The target is a bacterial DUF2442 domain-containing protein.

Target sequence: MIPKVEQVYPCDDYKIYLYFNDGKVKLYDASHLIEKGVFQKLKDKDFYKERCTVLNNTLAWDLSGNYDPTDCLDLDPLELYKNSIEVADPLEKARLM

Starting nanobody, numbered sequentially along the chain: DVQLVESGGGLVQAGGSLRLSCAASGFRFSINVMYWGRQAPGKGREWVSGIRGLDGETAYASSVKGRFTISRDNAKNTLYLQMNNLKPEDTALYYCVKGAGGLGLRPIVDSEYNYWGQGTQVTVSS

Every structure and binding outcome described here is a computational prediction, not a measurement.

The first variant changes G to D at position 102 in CDR3, where the glycine backbone hydrogen-bonds to target Q7. If you make this change, predicted binding goes down, and the starting design remains the current lead. No reliable pose emerges, but the site may lack room for a charged side chain.

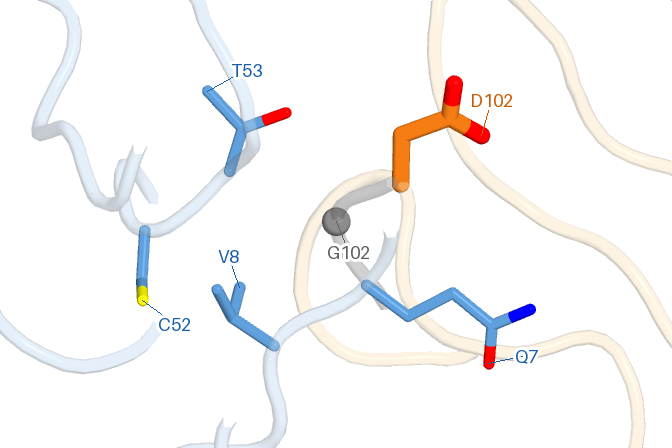
G to D at position 102 with target Q7, V8, C52 and T53 (old side chain gray, new one orange, target blue). The close-ups each come from a single predicted structure, whose polar contacts are dashed; a bond that most other predictions lack is treated as absent in the text.

The next variant changes N to F at position 32 in CDR1, which only grazes target Q7. With this applied, predicted binding is greatly enhanced, and the variant becomes the current lead. F32 lies against target E6, probably covering strand surface that the smaller, polar asparagine leaves exposed.

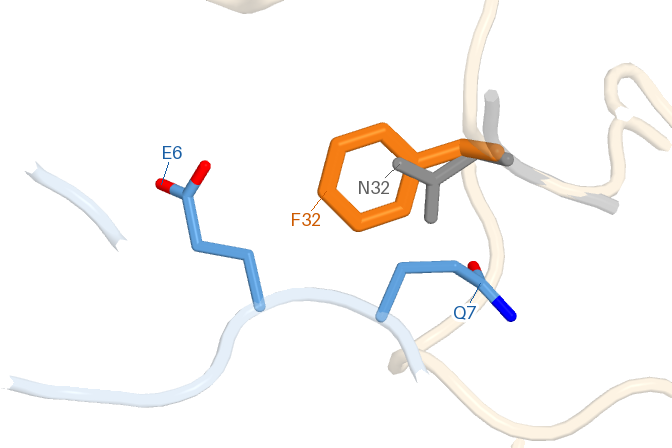
N to F at position 32 with target E6 and Q7.

Two changes follow: L to Y at position 54 in CDR2 and E to Y at 112 in CDR3. L54 rests on target Q7, Y9, Y19 and L91, and E112 on target Y67. This variant is a weaker predicted binder than the current lead and is dropped. Y54 keeps only target Y9 and L91, and Y112 has no stable partner, so the rings apparently fit less well.

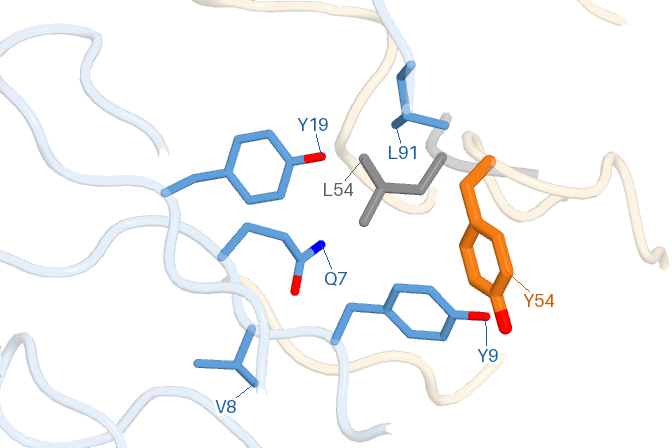
L to Y at position 54 with target Q7, Y9, Y19 and L91.

Another variant changes G to P at position 53, a CDR2 residue without lasting target contact. If you make this change, predicted binding stays about level, and the current lead stands. P53 brushes target Y9. Binder I31 gains a backbone hydrogen bond to target Q7, while G101 loses its bonds to target Q7 and V8, plausibly an even trade.

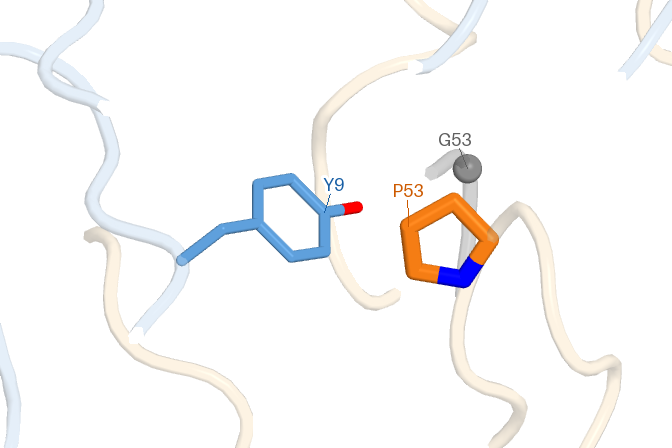
G to P at position 53 with target Y9.

The next combines L to I at position 54, P to A at 107 and E to D at 112. L54 and E112 have the contacts above, while P107 in CDR3 has no steady one. With these applied, predicted binding is roughly maintained, and the current lead is unchanged. I54 keeps target Y9 and L91, while A107 and D112 hold nothing. New hydrogen bonds from binder G102 and Y113 to target T53 may offset the lost packing.

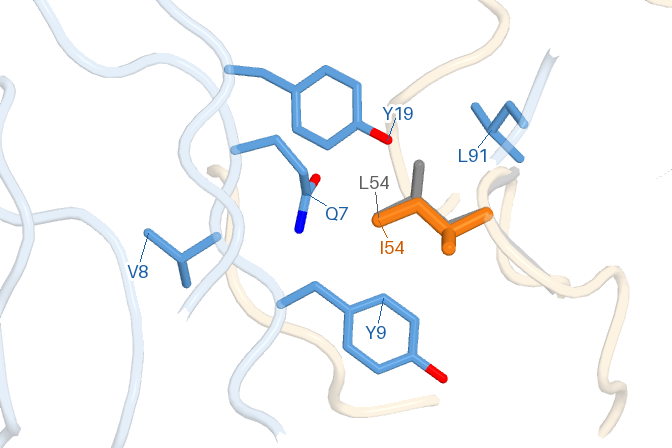
L to I at position 54 with target Q7, Y9, Y19 and L91.

A further variant changes I to V at position 31, D to T at 55 and E to T at 112. I31 sits against target Q7 and Y19, D55 skims target Y9 and L91, and E112 meets target Y67. It is a much weaker predicted binder than the current lead and is discarded. Without a dependable pose, contacts cannot explain the loss.

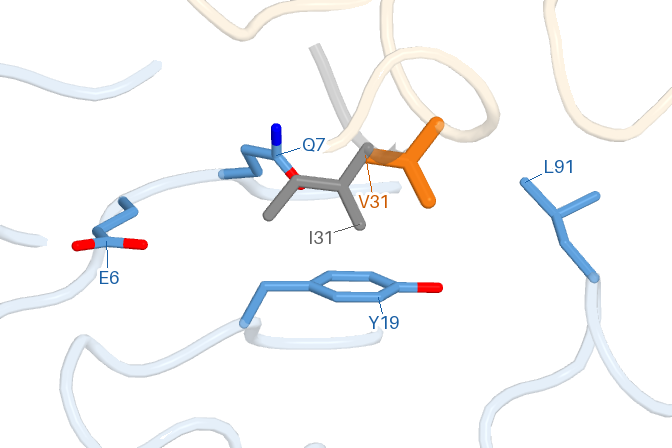
I to V at position 31 with target E6, Q7, Y19 and L91.

Three CDR3 changes come next: L to I at position 103, G to R at 104 and Y to E at 113. L103 lies on target Y9 and P10, while the other two have no persistent contact. If you make these changes, predicted binding goes up, giving a new current lead. I103 keeps both partners, R104 lightly touches target E50 and Y67, and E113 rests on target L55. Binder I31 also reaches target L91. A positive charge near the acidic E50 may help, but no change is isolated.

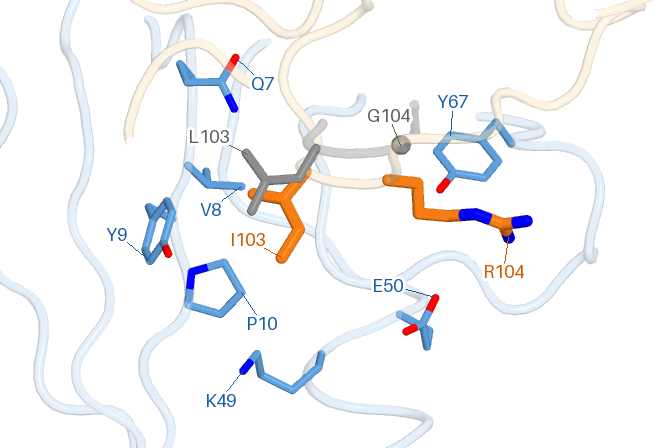
L to I at position 103 and G to R at 104 with target Y9, P10, E50 and Y67.

The following variant changes I to V at position 31, F to L at 32 and E to D at 113. The old residues contact target Q7, Y19 and L91 (I31), E6 (F32) and L55 (E113). With these applied, predicted binding is sharply reduced, and the current lead stays. V31 loses target Q7, L32 only grazes target E6 and Q7, and D113 hardly reaches target L55. All three side chains shrink, which probably loosens the fit.

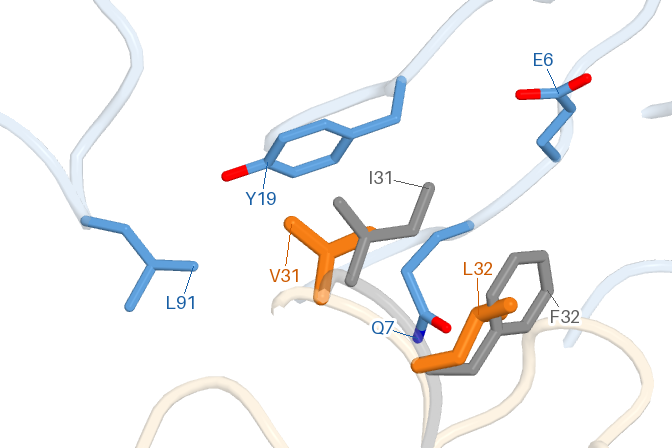
I to V at position 31 and F to L at 32 with target E6, Q7, Y19 and L91.

Next, D changes to S at position 55 and E to V at 113. D55 now hydrogen-bonds to target Y9, and E113 leans on target L55. This variant is expected to bind more weakly than the current lead and is set aside. Neither replacement holds a target contact, perhaps because both are too short.

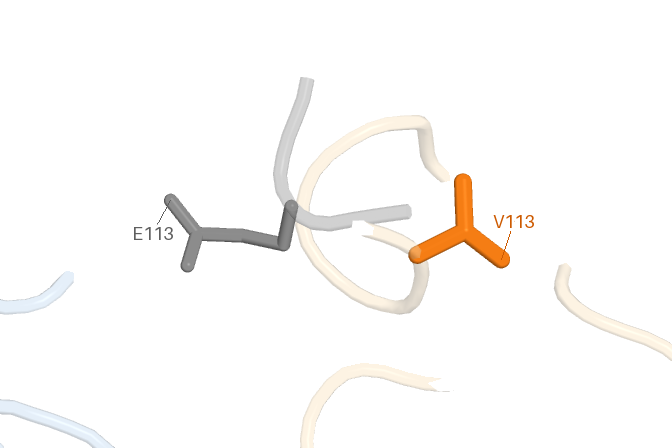
E to V at position 113, with the old binder laid onto the new pose and no target residue near enough to draw.

Another variant changes L to F at position 54, G to A at 101 and R to Y at 104. L54 contacts target Y9, P90 and L91, the G101 backbone hydrogen-bonds to target Q7 and V8, and R104 skims target E50 and Y67. If you make these changes, predicted binding goes down, so the current lead holds. F54 adds target Y17, and Y104 lies on target E50. A101 presses on target Q7 and V54 and bonds to target T53 instead. Binder F32 and E113 lose their packing, suggesting that added bulk unsettles neighboring contacts.

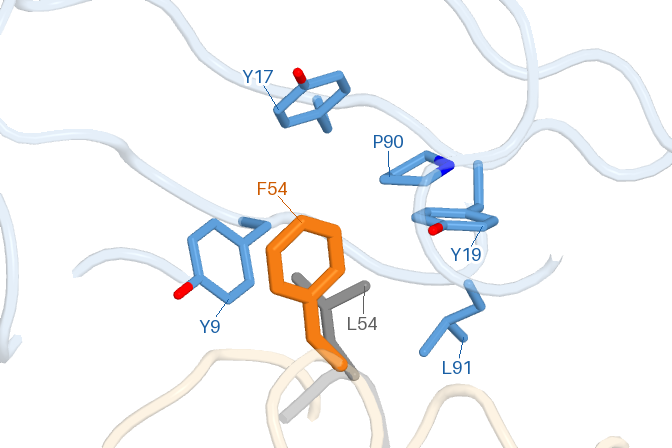
L to F at position 54 with target Y9, Y17, P90 and L91.

The next changes R to D at position 28 in CDR1, I to V at 31 and G to S at 101. R28 brushes target Y19 and G23, I31 covers target Q7, Y19 and L91, and G101 bonds to target Q7 and V8. With these applied, predicted binding is greatly reduced, and the variant is dropped. D28 forms a salt bridge with target R95, V31 keeps its partners, and S101 hydrogen-bonds to target E6 and T53. However, binder F32 and E113 again lose their packing, and R104 approaches the like-charged target R51. These costs may outweigh the new bonds.

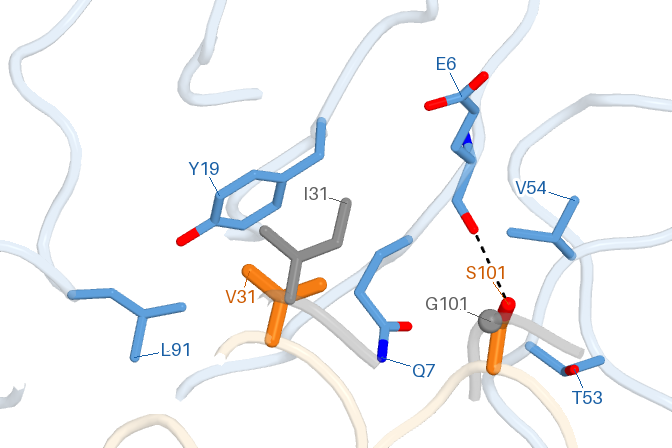
G to S at position 101 and I to V at 31 with target E6, Q7, Y19, T53, V54 and L91.

G to P at position 53 is now made in the current lead, where G53 just touches target L91. The variant is predicted to bind about equally well and is not kept. P53 settles against target L91. The hydrogen bond to target Q7 again passes from binder G101 to I31, and G101 releases target V8, so gains and losses seem to cancel.

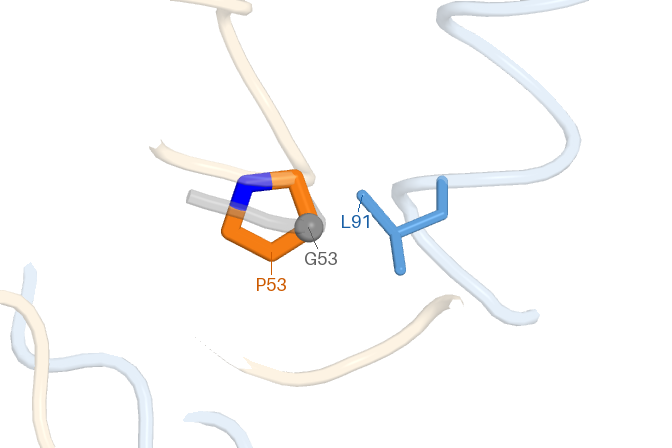
G to P at position 53 with target L91.

The following variant pairs G to P at position 53 with P to A at 107. G53 grazes target L91, and P107 has no stable contact. If you make both changes, predicted binding goes up, and this becomes the current lead. P53 packs against target Y9 and L91, binder F32 meets target Q7, and the I31 backbone bonds to target Q7 and Y9, while G101 loses its bonds to target Q7 and V8. Since P53 alone makes little difference, A107 appears to matter here. It holds no target contact, so it may act by relaxing CDR3.

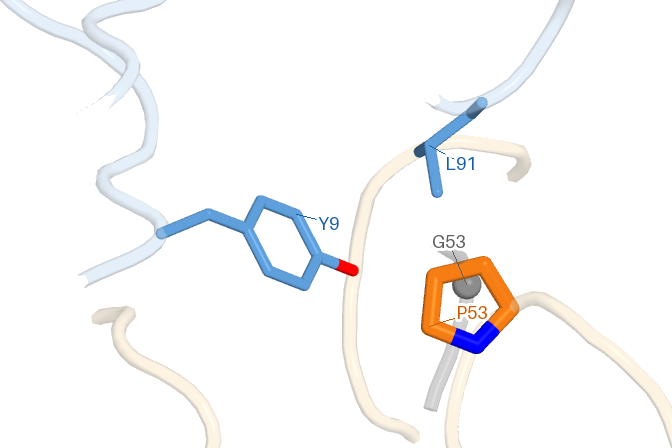
G to P at position 53 with target Y9 and L91.

Another variant changes I to T at position 108, a CDR3 residue resting on target N66 and Y67. With this applied, predicted binding is essentially maintained, and the current lead keeps I108. T108 retains both contacts, suggesting that a smaller, more polar branched residue suffices against this loop.

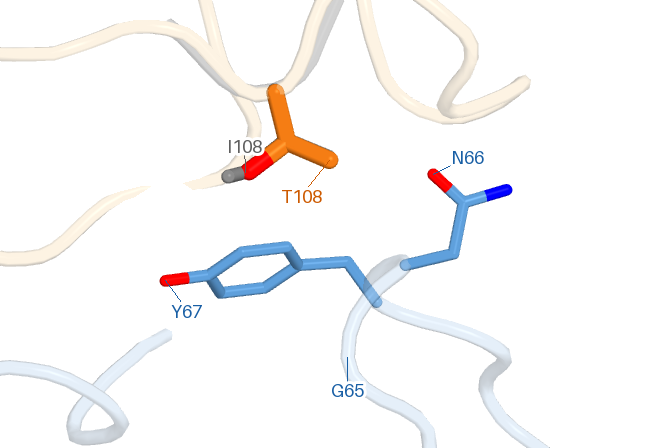
I to T at position 108 with target G65, N66 and Y67.

Next, P changes to V at position 53 and G to R at 102. P53 lies on target Y9 and L91, and the G102 backbone bonds to target Q7. This variant is a far weaker predicted binder than the current lead and is discarded. R102 forms a salt bridge with target E50 and contacts target Y67, but the pose shifts. V53 loses its partners, and binder I31 and F32 lose contacts too. Accommodating arginine may pull the binder off the target strand.

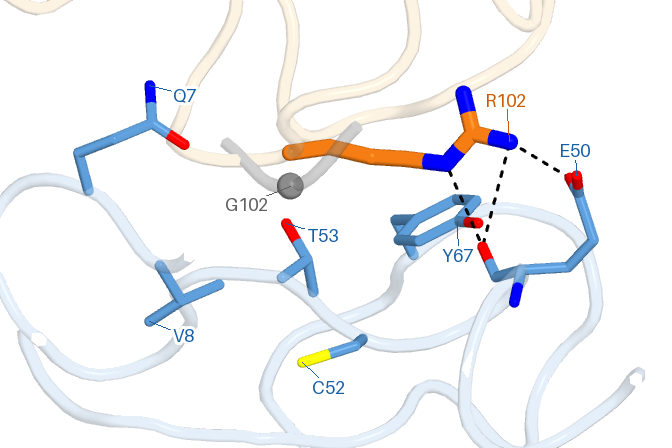
G to R at position 102 with target Q7, E50, T53 and Y67.

A further variant changes only G to N at position 102, where the backbone bonds to target Q7. If you make this change, predicted binding falls steeply, and the current lead stays. N102 keeps that bond and adds one to target T53, but binder G101 loses its bond to T53 and F32 leaves target Q7. Even a neutral side chain seems to crowd this site.

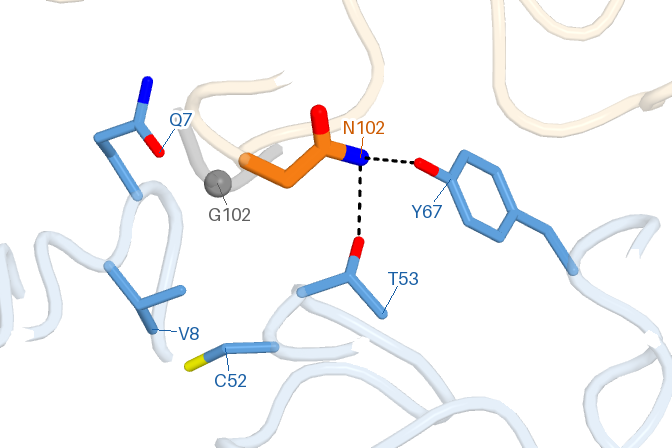
G to N at position 102 with target Q7, V8, C52 and T53.

The best design overall carries N to F at position 32, G to P at 53, L to I at 103, G to R at 104, P to A at 107 and Y to E at 113. It is predicted to bind far better than the starting design, with a confidently modelled interface.

Final sequence: DVQLVESGGGLVQAGGSLRLSCAASGFRFSIFVMYWGRQAPGKGREWVSGIRPLDGETAYASSVKGRFTISRDNAKNTLYLQMNNLKPEDTALYYCVKGAGGIRLRAIVDSEENYWGQGTQVTVSS

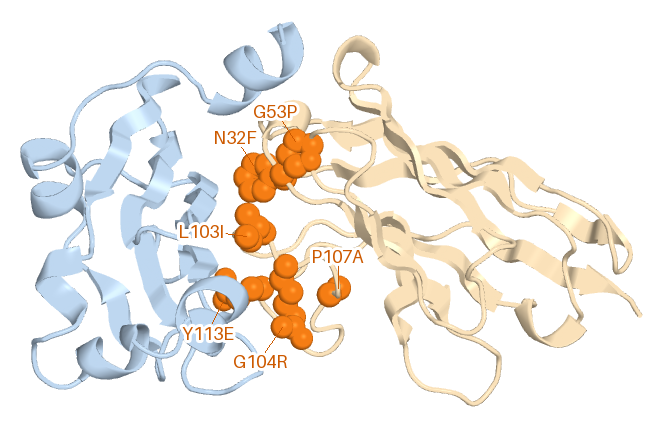
The final complex, with the target pale blue, the binder pale orange and side chains that differ from the start as orange spheres.

The predictions favor a binder that grips the target strand around Q7 and Y9 through backbone hydrogen bonds from positions 31 and 102, surrounded by hydrophobic packing. That packing comes from I31 on target Q7, Y19 and L91, the aromatic F32 on target Q7, P53 (alongside A107) on target Y9 and L91, and I103 on target Y9 and P10. At the edges, binder R28 and R104 form salt bridges with target D89 and E50, E113 reaches target L55, and isoleucine or threonine at 108 covers target N66 and Y67.

Above all, the predictions favor keeping glycine at binder position 102, where every replacement fares worse, even when it adds bonds. They also argue against a side chain at 101, valine at 31, aromatic rings at 54 and shorter residues at 113, although these appear only in combination with other changes.